# Side-chain swaps in a minibinder for a cyanobacterial CheW-like protein

The target is a CheW-like domain-containing protein from Cyanophyceae.

Target sequence: MSSTNLSTKLETLLPHLFNPQTIPGEPYLRFQLTSEISGVISMDKVQETIVIPSSQITPIPNMKGSFIGLMNGHHSIFSVFDFAQLLNLSASYSSSQLLHLIIVRLPFKNNSNESLLGLSVQQILGLTRLSQDSLEPLTKNVPQELLPVISGYFLNHEKQIFSFDLEKIITACF

Starting binder sequence: MSESIEQVEKAIEEYLEIIAPDYSKEEIKEIVEALKKFFKKNNLLEQFLEFLKDLLKLLFGNKDKEKEKDLDDIMEKIERIQ

Structure prediction before any mutation:
Amino acid sequence: MSSTNLSTKLETLLPHLFNPQTIPGEPYLRFQLTSEISGVISMDKVQETIVIPSSQITPIPNMKGSFIGLMNGHHSIFSVFDFAQLLNLSASYSSSQLLHLIIVRLPFKNNSNESLLGLSVQQILGLTRLSQDSLEPLTKNVPQELLPVISGYFLNHEKQIFSFDLEKIITACF
Amino acid sequence: MSESIEQVEKAIEEYLEIIAPDYSKEEIKEIVEALKKFFKKNNLLEQFLEFLKDLLKLLFGNKDKEKEKDLDDIMEKIERIQ
Repeated sequence: MSSTNLSTKLETLLPHLFNPQTIPGEPYLRFQLTSEISGVISMDKVQETIVIPSSQITPIPNMKGSFIGLMNGHHSIFSVFDFAQLLNLSASYSSSQLLHLIIVRLPFKNNSNESLLGLSVQQILGLTRLSQDSLEPLTKNVPQELLPVISGYFLNHEKQIFSFDLEKIITACF
Repeated sequence: MSESIEQVEKAIEEYLEIIAPDYSKEEIKEIVEALKKFFKKNNLLEQFLEFLKDLLKLLFGNKDKEKEKDLDDIMEKIERIQ
């Protein structure tokens, strides 16, 4: 192969040089849903996470028990739900007056807006990177309540960490 | 302004009677009062209609296509009030 000049060779190599192999896996938000259940949700579904006093949420009477209230998030109004109760899990409410909220983007809005939903969890644990190749299929023992809303699970030191799928959550719970 | 808010309240009550038929009229009125206070407190009355349909669908989960036309008619009435 006859190289014409250095500039041509460098342009051929630039994608490799400026696209190094990153830390393996895709970014997920990790959270504790209940004392027994840990989960992740893809970061591309997450608008933000916030820890706020429960007093900043406006309750609405006569709503189903998983509904906590409405929140005004700067330019958007959105509903906040207790995620464990939404899934019919035993939700031992935390003694903390703080709510750990995962604010997700809803996939079905047809305008250029951000339709948002708040999911209250026991604790937000931070970001982690997980590979799709490590995702175990649903053929293993999985709590029955989770089957409609997860795409699989990851193993971390013998513990299952369930991968929640937002579109499945919307379909199964709303 | 006060009259148009009241007309919007009545339309929302009618909407909720369709989408949440298991609720009593008193329960619906309590929901509407709380919604009115929330939107008034947050100066969001102009934006109210743009997200009302999605909000109530999320809260009450109506999947009945048969009632979709009735709901659209009510939403048009609400838009004309404003």

Every structure and binding effect described here was predicted by computation, not measured.

## Proline in place of Gly61

This swap in a binder loop was predicted to be beneficial. The starting design could not be placed reliably on the target, whereas the mutant could, with Pro61 against the target's Phe174. Proline restricts the backbone and offers a nonpolar ring, and either may have helped. The mutant became the best design so far.

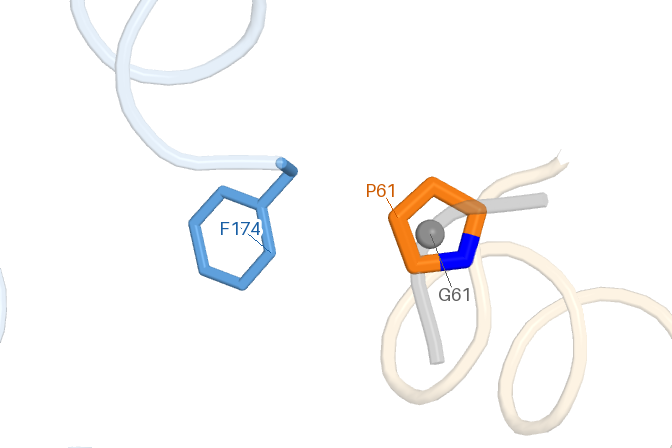
Proline in place of Gly61 near Phe174, with the old side chain gray, the new one orange and target residues blue. Throughout, dashed lines are the polar contacts of just the one model drawn; a bond that most other predictions lack is treated as absent in the text.

## Aspartate in place of Glu50

Shortening this acidic side chain in helix 3 was predicted to be neutral. Glu50 had hydrogen-bonded to the target's Asn113, while Asp50 found no lasting partner, so the bond seemed dispensable. Glutamate stayed.

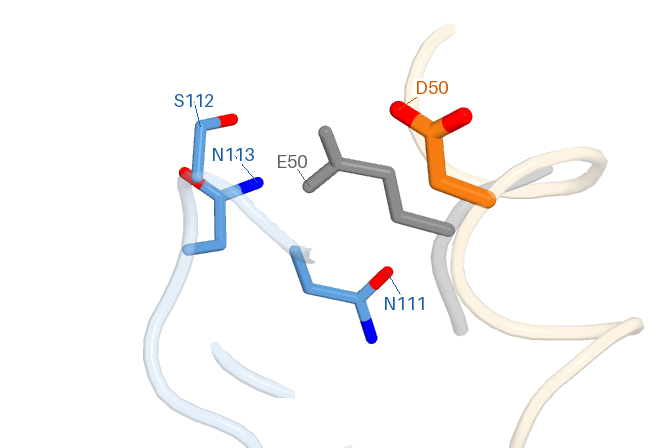
Aspartate in place of Glu50, with the target's Asn111, Ser112 and Asn113.

## Leucine in place of Phe38 and Phe51, phenylalanine in place of Leu55

Together, these swaps were predicted to be deleterious, and they were dropped. In helix 2, Phe38 had covered the target's Thr58, Leu70, Met71, Asn72 and Ile77, but leucine reached only Leu70. In helix 3, position 51 traded the target's Ser76 for Leu70, and position 55 traded Leu70 for Ile60 and Met63. The binder's Asn42, Leu44 and Glu50 also lost contacts. Reduced coverage at 38 was a plausible cause, though not isolated.

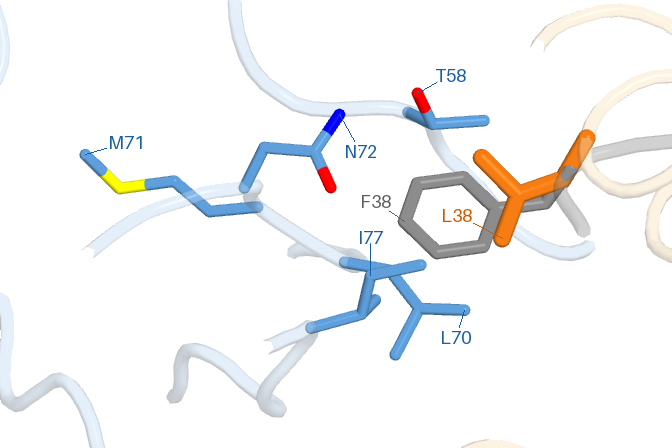
Leucine in place of Phe38, with the target's Thr58, Leu70, Met71, Asn72 and Ile77.

## Lysine in place of Leu58

Lysine at this helix 3 position was predicted to be deleterious and was not kept. Like leucine, it touched the target's Phe174, although the binder's Glu50 lost its hydrogen bond. Putting a charge into hydrophobic surroundings was the likelier cost.

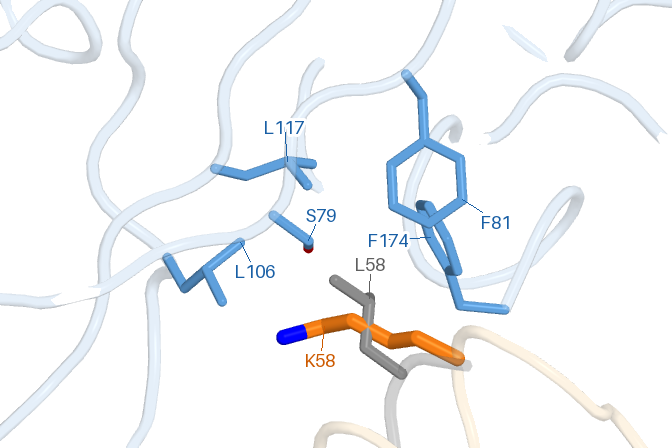
Lysine in place of Leu58, with the target's Ser79, Phe81, Leu106, Leu117 and Phe174.

## Leucine in place of Phe51

Alone, this swap was predicted to be neutral. Leucine held on to the target's Ile77 but not Ser76, and the binder's Glu50 again lost its bond. The ring thus seemed unnecessary, which pointed to the other swaps, or the combination, as the earlier triple mutant's problem. Phe51 remained.

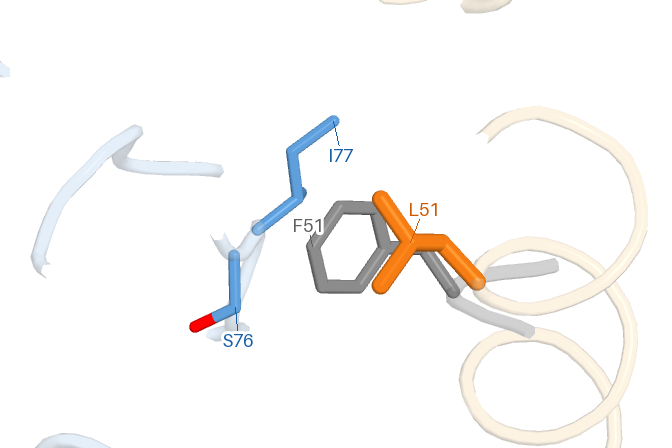
Leucine in place of Phe51, with the target's Ser76 and Ile77.

## Valine in place of Ala34

The effect of this helix 2 swap was predicted to be deleterious. Ala34 had nestled against the target's Ile60 and Pro61, and with valine the binder's placement became uncertain. A branched side chain may have been too bulky for so close an approach, and alanine was retained.

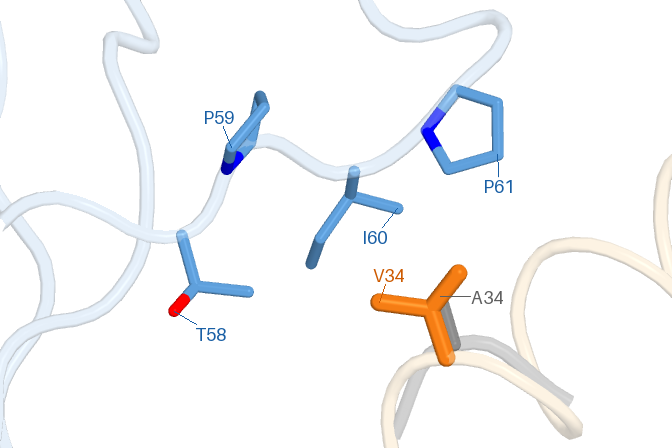
Valine in place of Ala34, with the target's Thr58, Pro59, Ile60 and Pro61.

## Glutamine in place of Glu27

Removing this charge from helix 2 was predicted to be beneficial. Both residues lay against the target's Asn62 and made a backbone hydrogen bond with it. Elsewhere, the binder's Leu35 gained contact with the target's Ile60, while Glu50 lost its bond. These small shifts did not clearly explain the gain. Gln27 joined Pro61 in the best design so far.

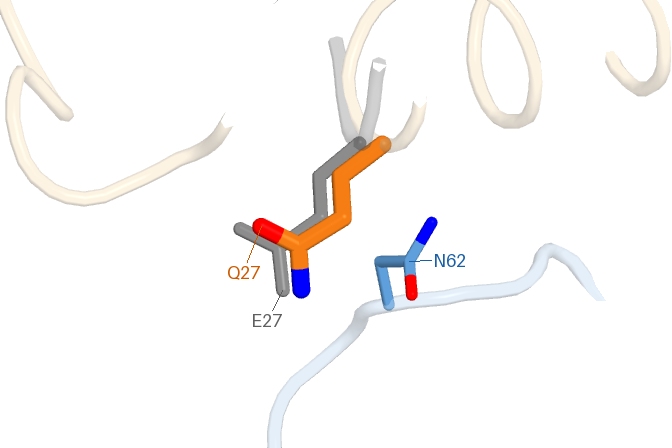
Glutamine in place of Glu27, with the target's Asn62.

## Methionine in place of Leu58

Methionine was predicted to be neutral, so leucine stayed. Both rested on the target's Phe81 and Phe174. Taken with the lysine mutant, this suggested that hydrophobic character mattered more here than exact shape.

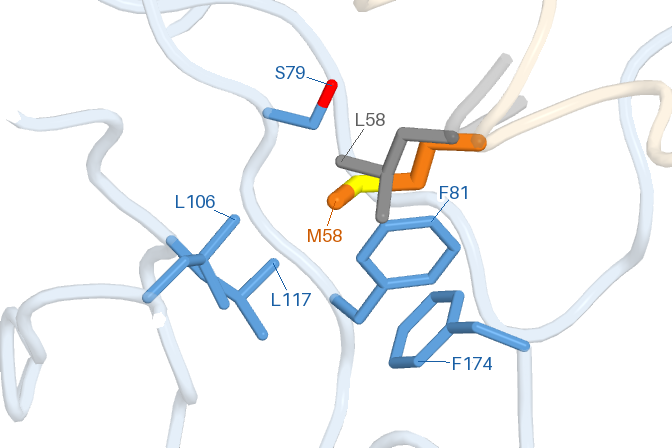
Methionine in place of Leu58, with the target's Ser79, Phe81, Leu106, Leu117 and Phe174.

## Glutamine in place of Phe60

This loop swap was predicted to be strongly deleterious and was discarded. Phe60 had leaned on the target's Met63, and the mutant had no dependable binding arrangement. A polar amide was probably a poor substitute for an aromatic ring beside methionine.

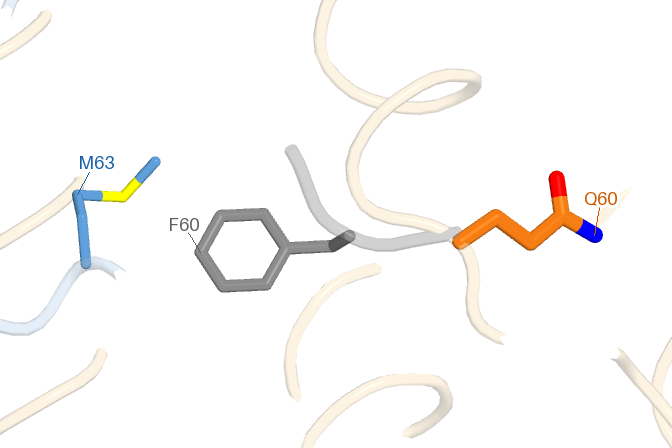
Glutamine in place of Phe60, with the target's Met63.

## Methionine in place of Ile31, tyrosine in place of Leu44, isoleucine in place of Pro61

The combination was predicted to be deleterious and was set aside. Met31 added the target's Met63 to the existing Ile60 and Asn62 contacts, and Tyr44 kept the target's Ile77 while hydrogen-bonding to Asn72. However, Ile61 left the target's Phe174 and only grazed Ile170. The binder's Lys57 gained the target's Phe108, but Leu59 lost Phe67. Giving up proline may have outweighed the additions, though the swaps were not separated.

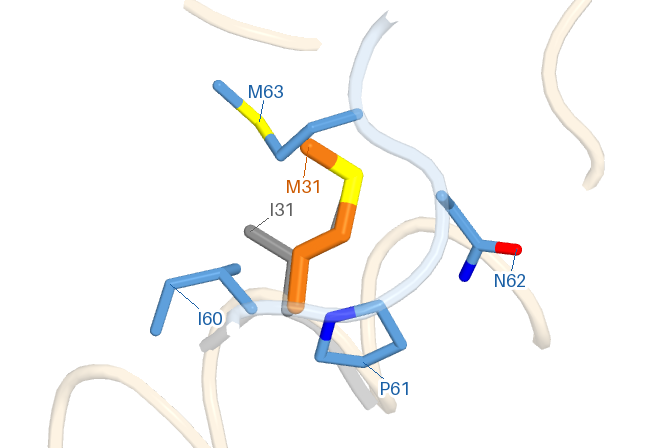
Methionine in place of Ile31, with the target's Ile60, Pro61, Asn62 and Met63.

## Valine in place of Ala34, with Gln27 present

In this background, valine was again predicted to be deleterious and was not adopted. This time it could be modelled against the target's Ile60 and Pro61. The binder's Leu35 lost the target's Ile60 while Ile31 gained Met63, as though the extra bulk had nudged helix 2.

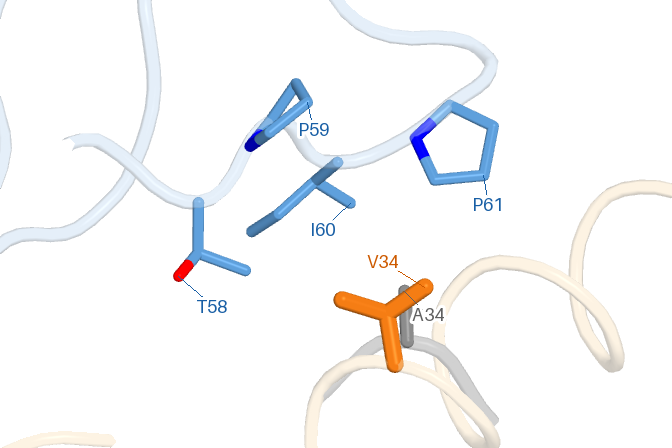
Valine in place of Ala34, with the target's Thr58, Pro59, Ile60 and Pro61.

## Tryptophan in place of Tyr23

The larger ring in this loop was predicted to be strongly deleterious. Tyr23 had lain against the target's Asn62 and hydrogen-bonded to its backbone. Tryptophan only brushed that residue, and the binder's Leu35 lost its contact too. Tyrosine was kept, its hydroxyl apparently supplying a bond that tryptophan could not reproduce.

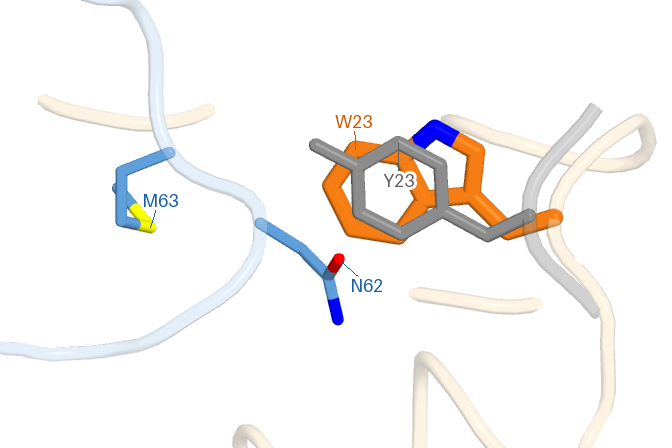
Tryptophan in place of Tyr23, with the target's Asn62 and Met63.

## Tryptophan in place of Glu30, serine in place of Phe38, aspartate in place of Asn42

This mutant was predicted to be strongly deleterious and was dropped. Glu30 and Asn42 had hydrogen-bonded to the target's Asn62 and Asn72, respectively, and Phe38 had covered its Thr58, Leu70 and Ile77. With all three changed, no trustworthy complex emerged, and no single swap could be blamed.

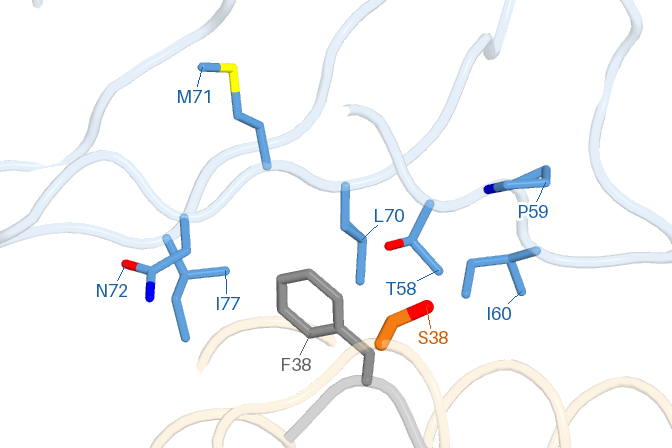
Serine in place of Phe38, with the mutant laid onto the earlier design's pose beside the target's Thr58, Leu70, Asn72 and Ile77.

## Threonine in place of Phe38

Threonine was predicted to be deleterious, and Phe38 stayed. The smaller residue still reached the target's Leu70 and Ile77 but lost Thr58. Neighboring contacts rearranged, with the binder's Leu35 losing the target's Ile60 and Phe51 shifting from Ile77 to Ser76. This single swap supported the idea that the patch needed a broad hydrophobic side chain.

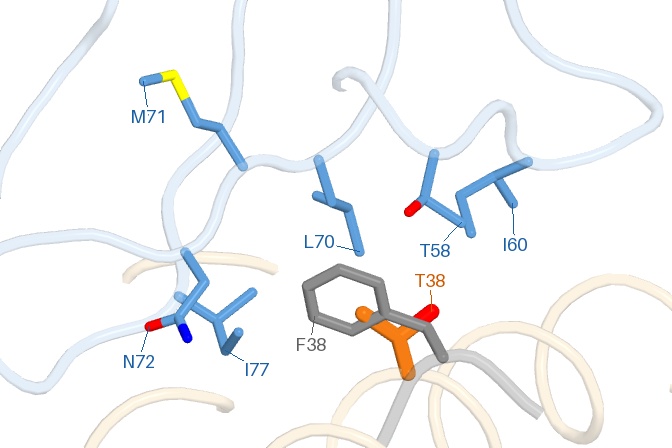
Threonine in place of Phe38, with the target's Thr58, Ile60, Leu70, Met71, Asn72 and Ile77.

## Leucine in place of Ala34

Leucine was predicted to be strongly deleterious, more so than valine, and was discarded. Where alanine had fitted against the target's Ile60 and Pro61, the mutant gave no convincing fit at all. The penalty appeared to grow with side-chain size.

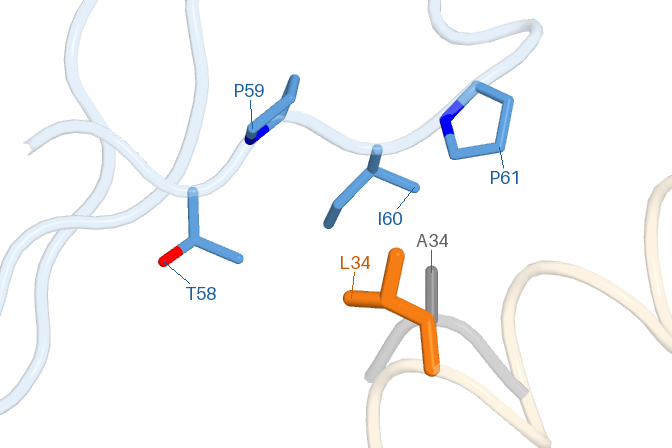
Leucine in place of Ala34, with the target's Thr58, Pro59, Ile60 and Pro61.

## Serine in place of Gln27, leucine in place of Ile31, serine in place of Asp54

These swaps were predicted to be strongly deleterious as a set, and none was kept. Ser27 preserved the contacts with the target's Asn62, but Leu31 abandoned the target's Ile60 and Asn62 for Met63. Ser54 lost the hydrogen bond from aspartate to the target's Ser115. The binder's Leu55 gained the target's Met63, while Leu59 lost Phe67. The losses at 31 and 54 were both plausible causes.

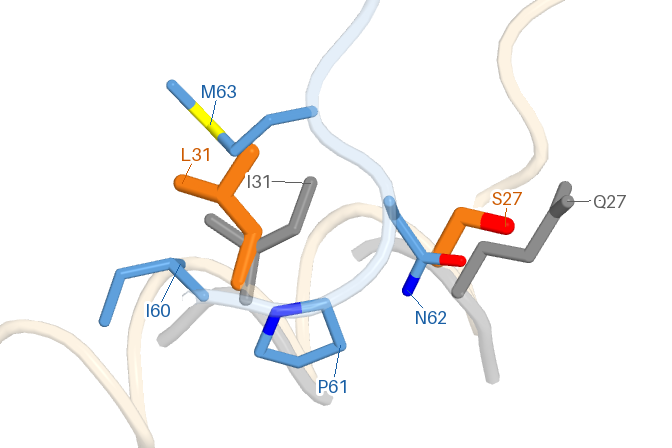
Leucine in place of Ile31 and serine in place of Gln27, with the target's Ile60, Pro61, Asn62 and Met63.

## Glycine in place of Phe51, phenylalanine in place of Leu55, arginine in place of Lys57

This helix 3 mutant was predicted to be strongly beneficial and became the best design so far. Leu55 had touched only the target's Leu70, whereas Phe55 spanned Ile60, Met63, Phe67 and Leu70. Gly51 made little contact with the target's Ile77, and the binder's Phe48 took over there as Leu44 withdrew. Unlike lysine, Arg57 settled against the target's Phe108, as did the binder's Leu58. The binder's Ile31 also gained the target's Met63.

Removing the ring at 51 may have made room for one at 55. Phe55 had also appeared in a deleterious mutant, alongside Leu38 and Leu51, so the credit belonged to the combination.

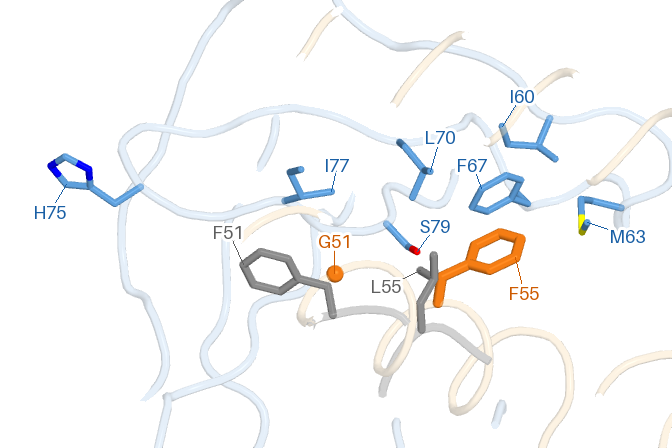
Phenylalanine in place of Leu55 and glycine in place of Phe51, with the target's Ile60, Met63, Phe67, Leu70 and Ile77.

## Aspartate in place of Glu50, with Gly51, Phe55 and Arg57 present

Here too, aspartate was predicted to be neutral. Glu50 had only skimmed the target's Asn111 and Asn113. Asp50 touched Asn111 and hydrogen-bonded to Asn113 and to the backbones of Ser112 and Asn113, while the binder's Glu46 also bonded to Ser112. The new bonds may have merely replaced bonds to water, and glutamate stayed.

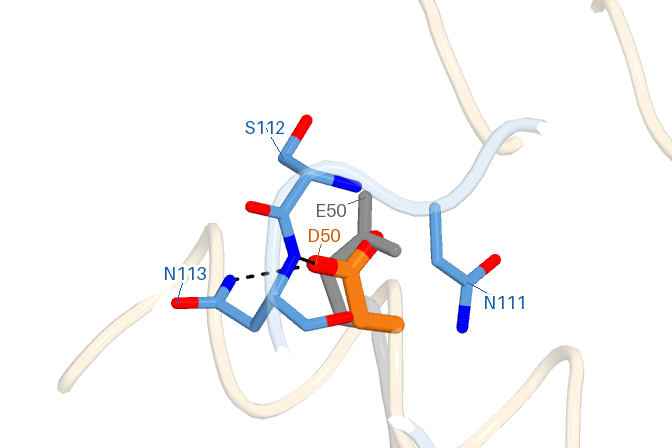
Aspartate in place of Glu50, with the target's Asn111, Ser112 and Asn113.

## What the predictions favor for this target

The best design overall carried Gln27, Gly51, Phe55, Arg57 and Pro61. It had a confidently modelled interface and was predicted to bind far better than the start.

Final binder sequence: MSESIEQVEKAIEEYLEIIAPDYSKEQIKEIVEALKKFFKKNNLLEQFLEGLKDFLRLLFPNKDKEKEKDLDDIMEKIERIQ

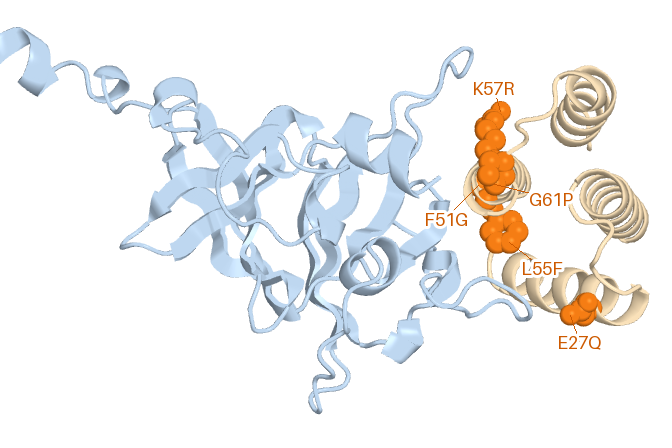
The final complex, with the target pale blue, the binder pale orange and side chains that differ from the start as orange spheres.

The predictions favored broad hydrophobic coverage. The binder's Phe38 covered the target's Thr58, Leu70, Met71 and Ile77, while Ile31, Phe55, Leu59 and Phe60 gathered around the target's Met63. Phe55 was favored in company with Gly51 and Arg57. Near the target's Phe174, proline suited binder position 61, and leucine or methionine suited 58.

Among polar contacts, the target's Asn62 was the focus, held by the binder's Tyr23, Gln27 and Glu30. The binder's Asp54 bonded to the target's Ser115, though its value was never tested alone. Extra hydrogen bonds from binder position 50 brought no predicted gain.

The binder changes to avoid, according to the predictions, were side chains larger than alanine at 34, smaller ones at 38, tryptophan at 23, a lysine charge at 58 and a polar replacement for Phe60.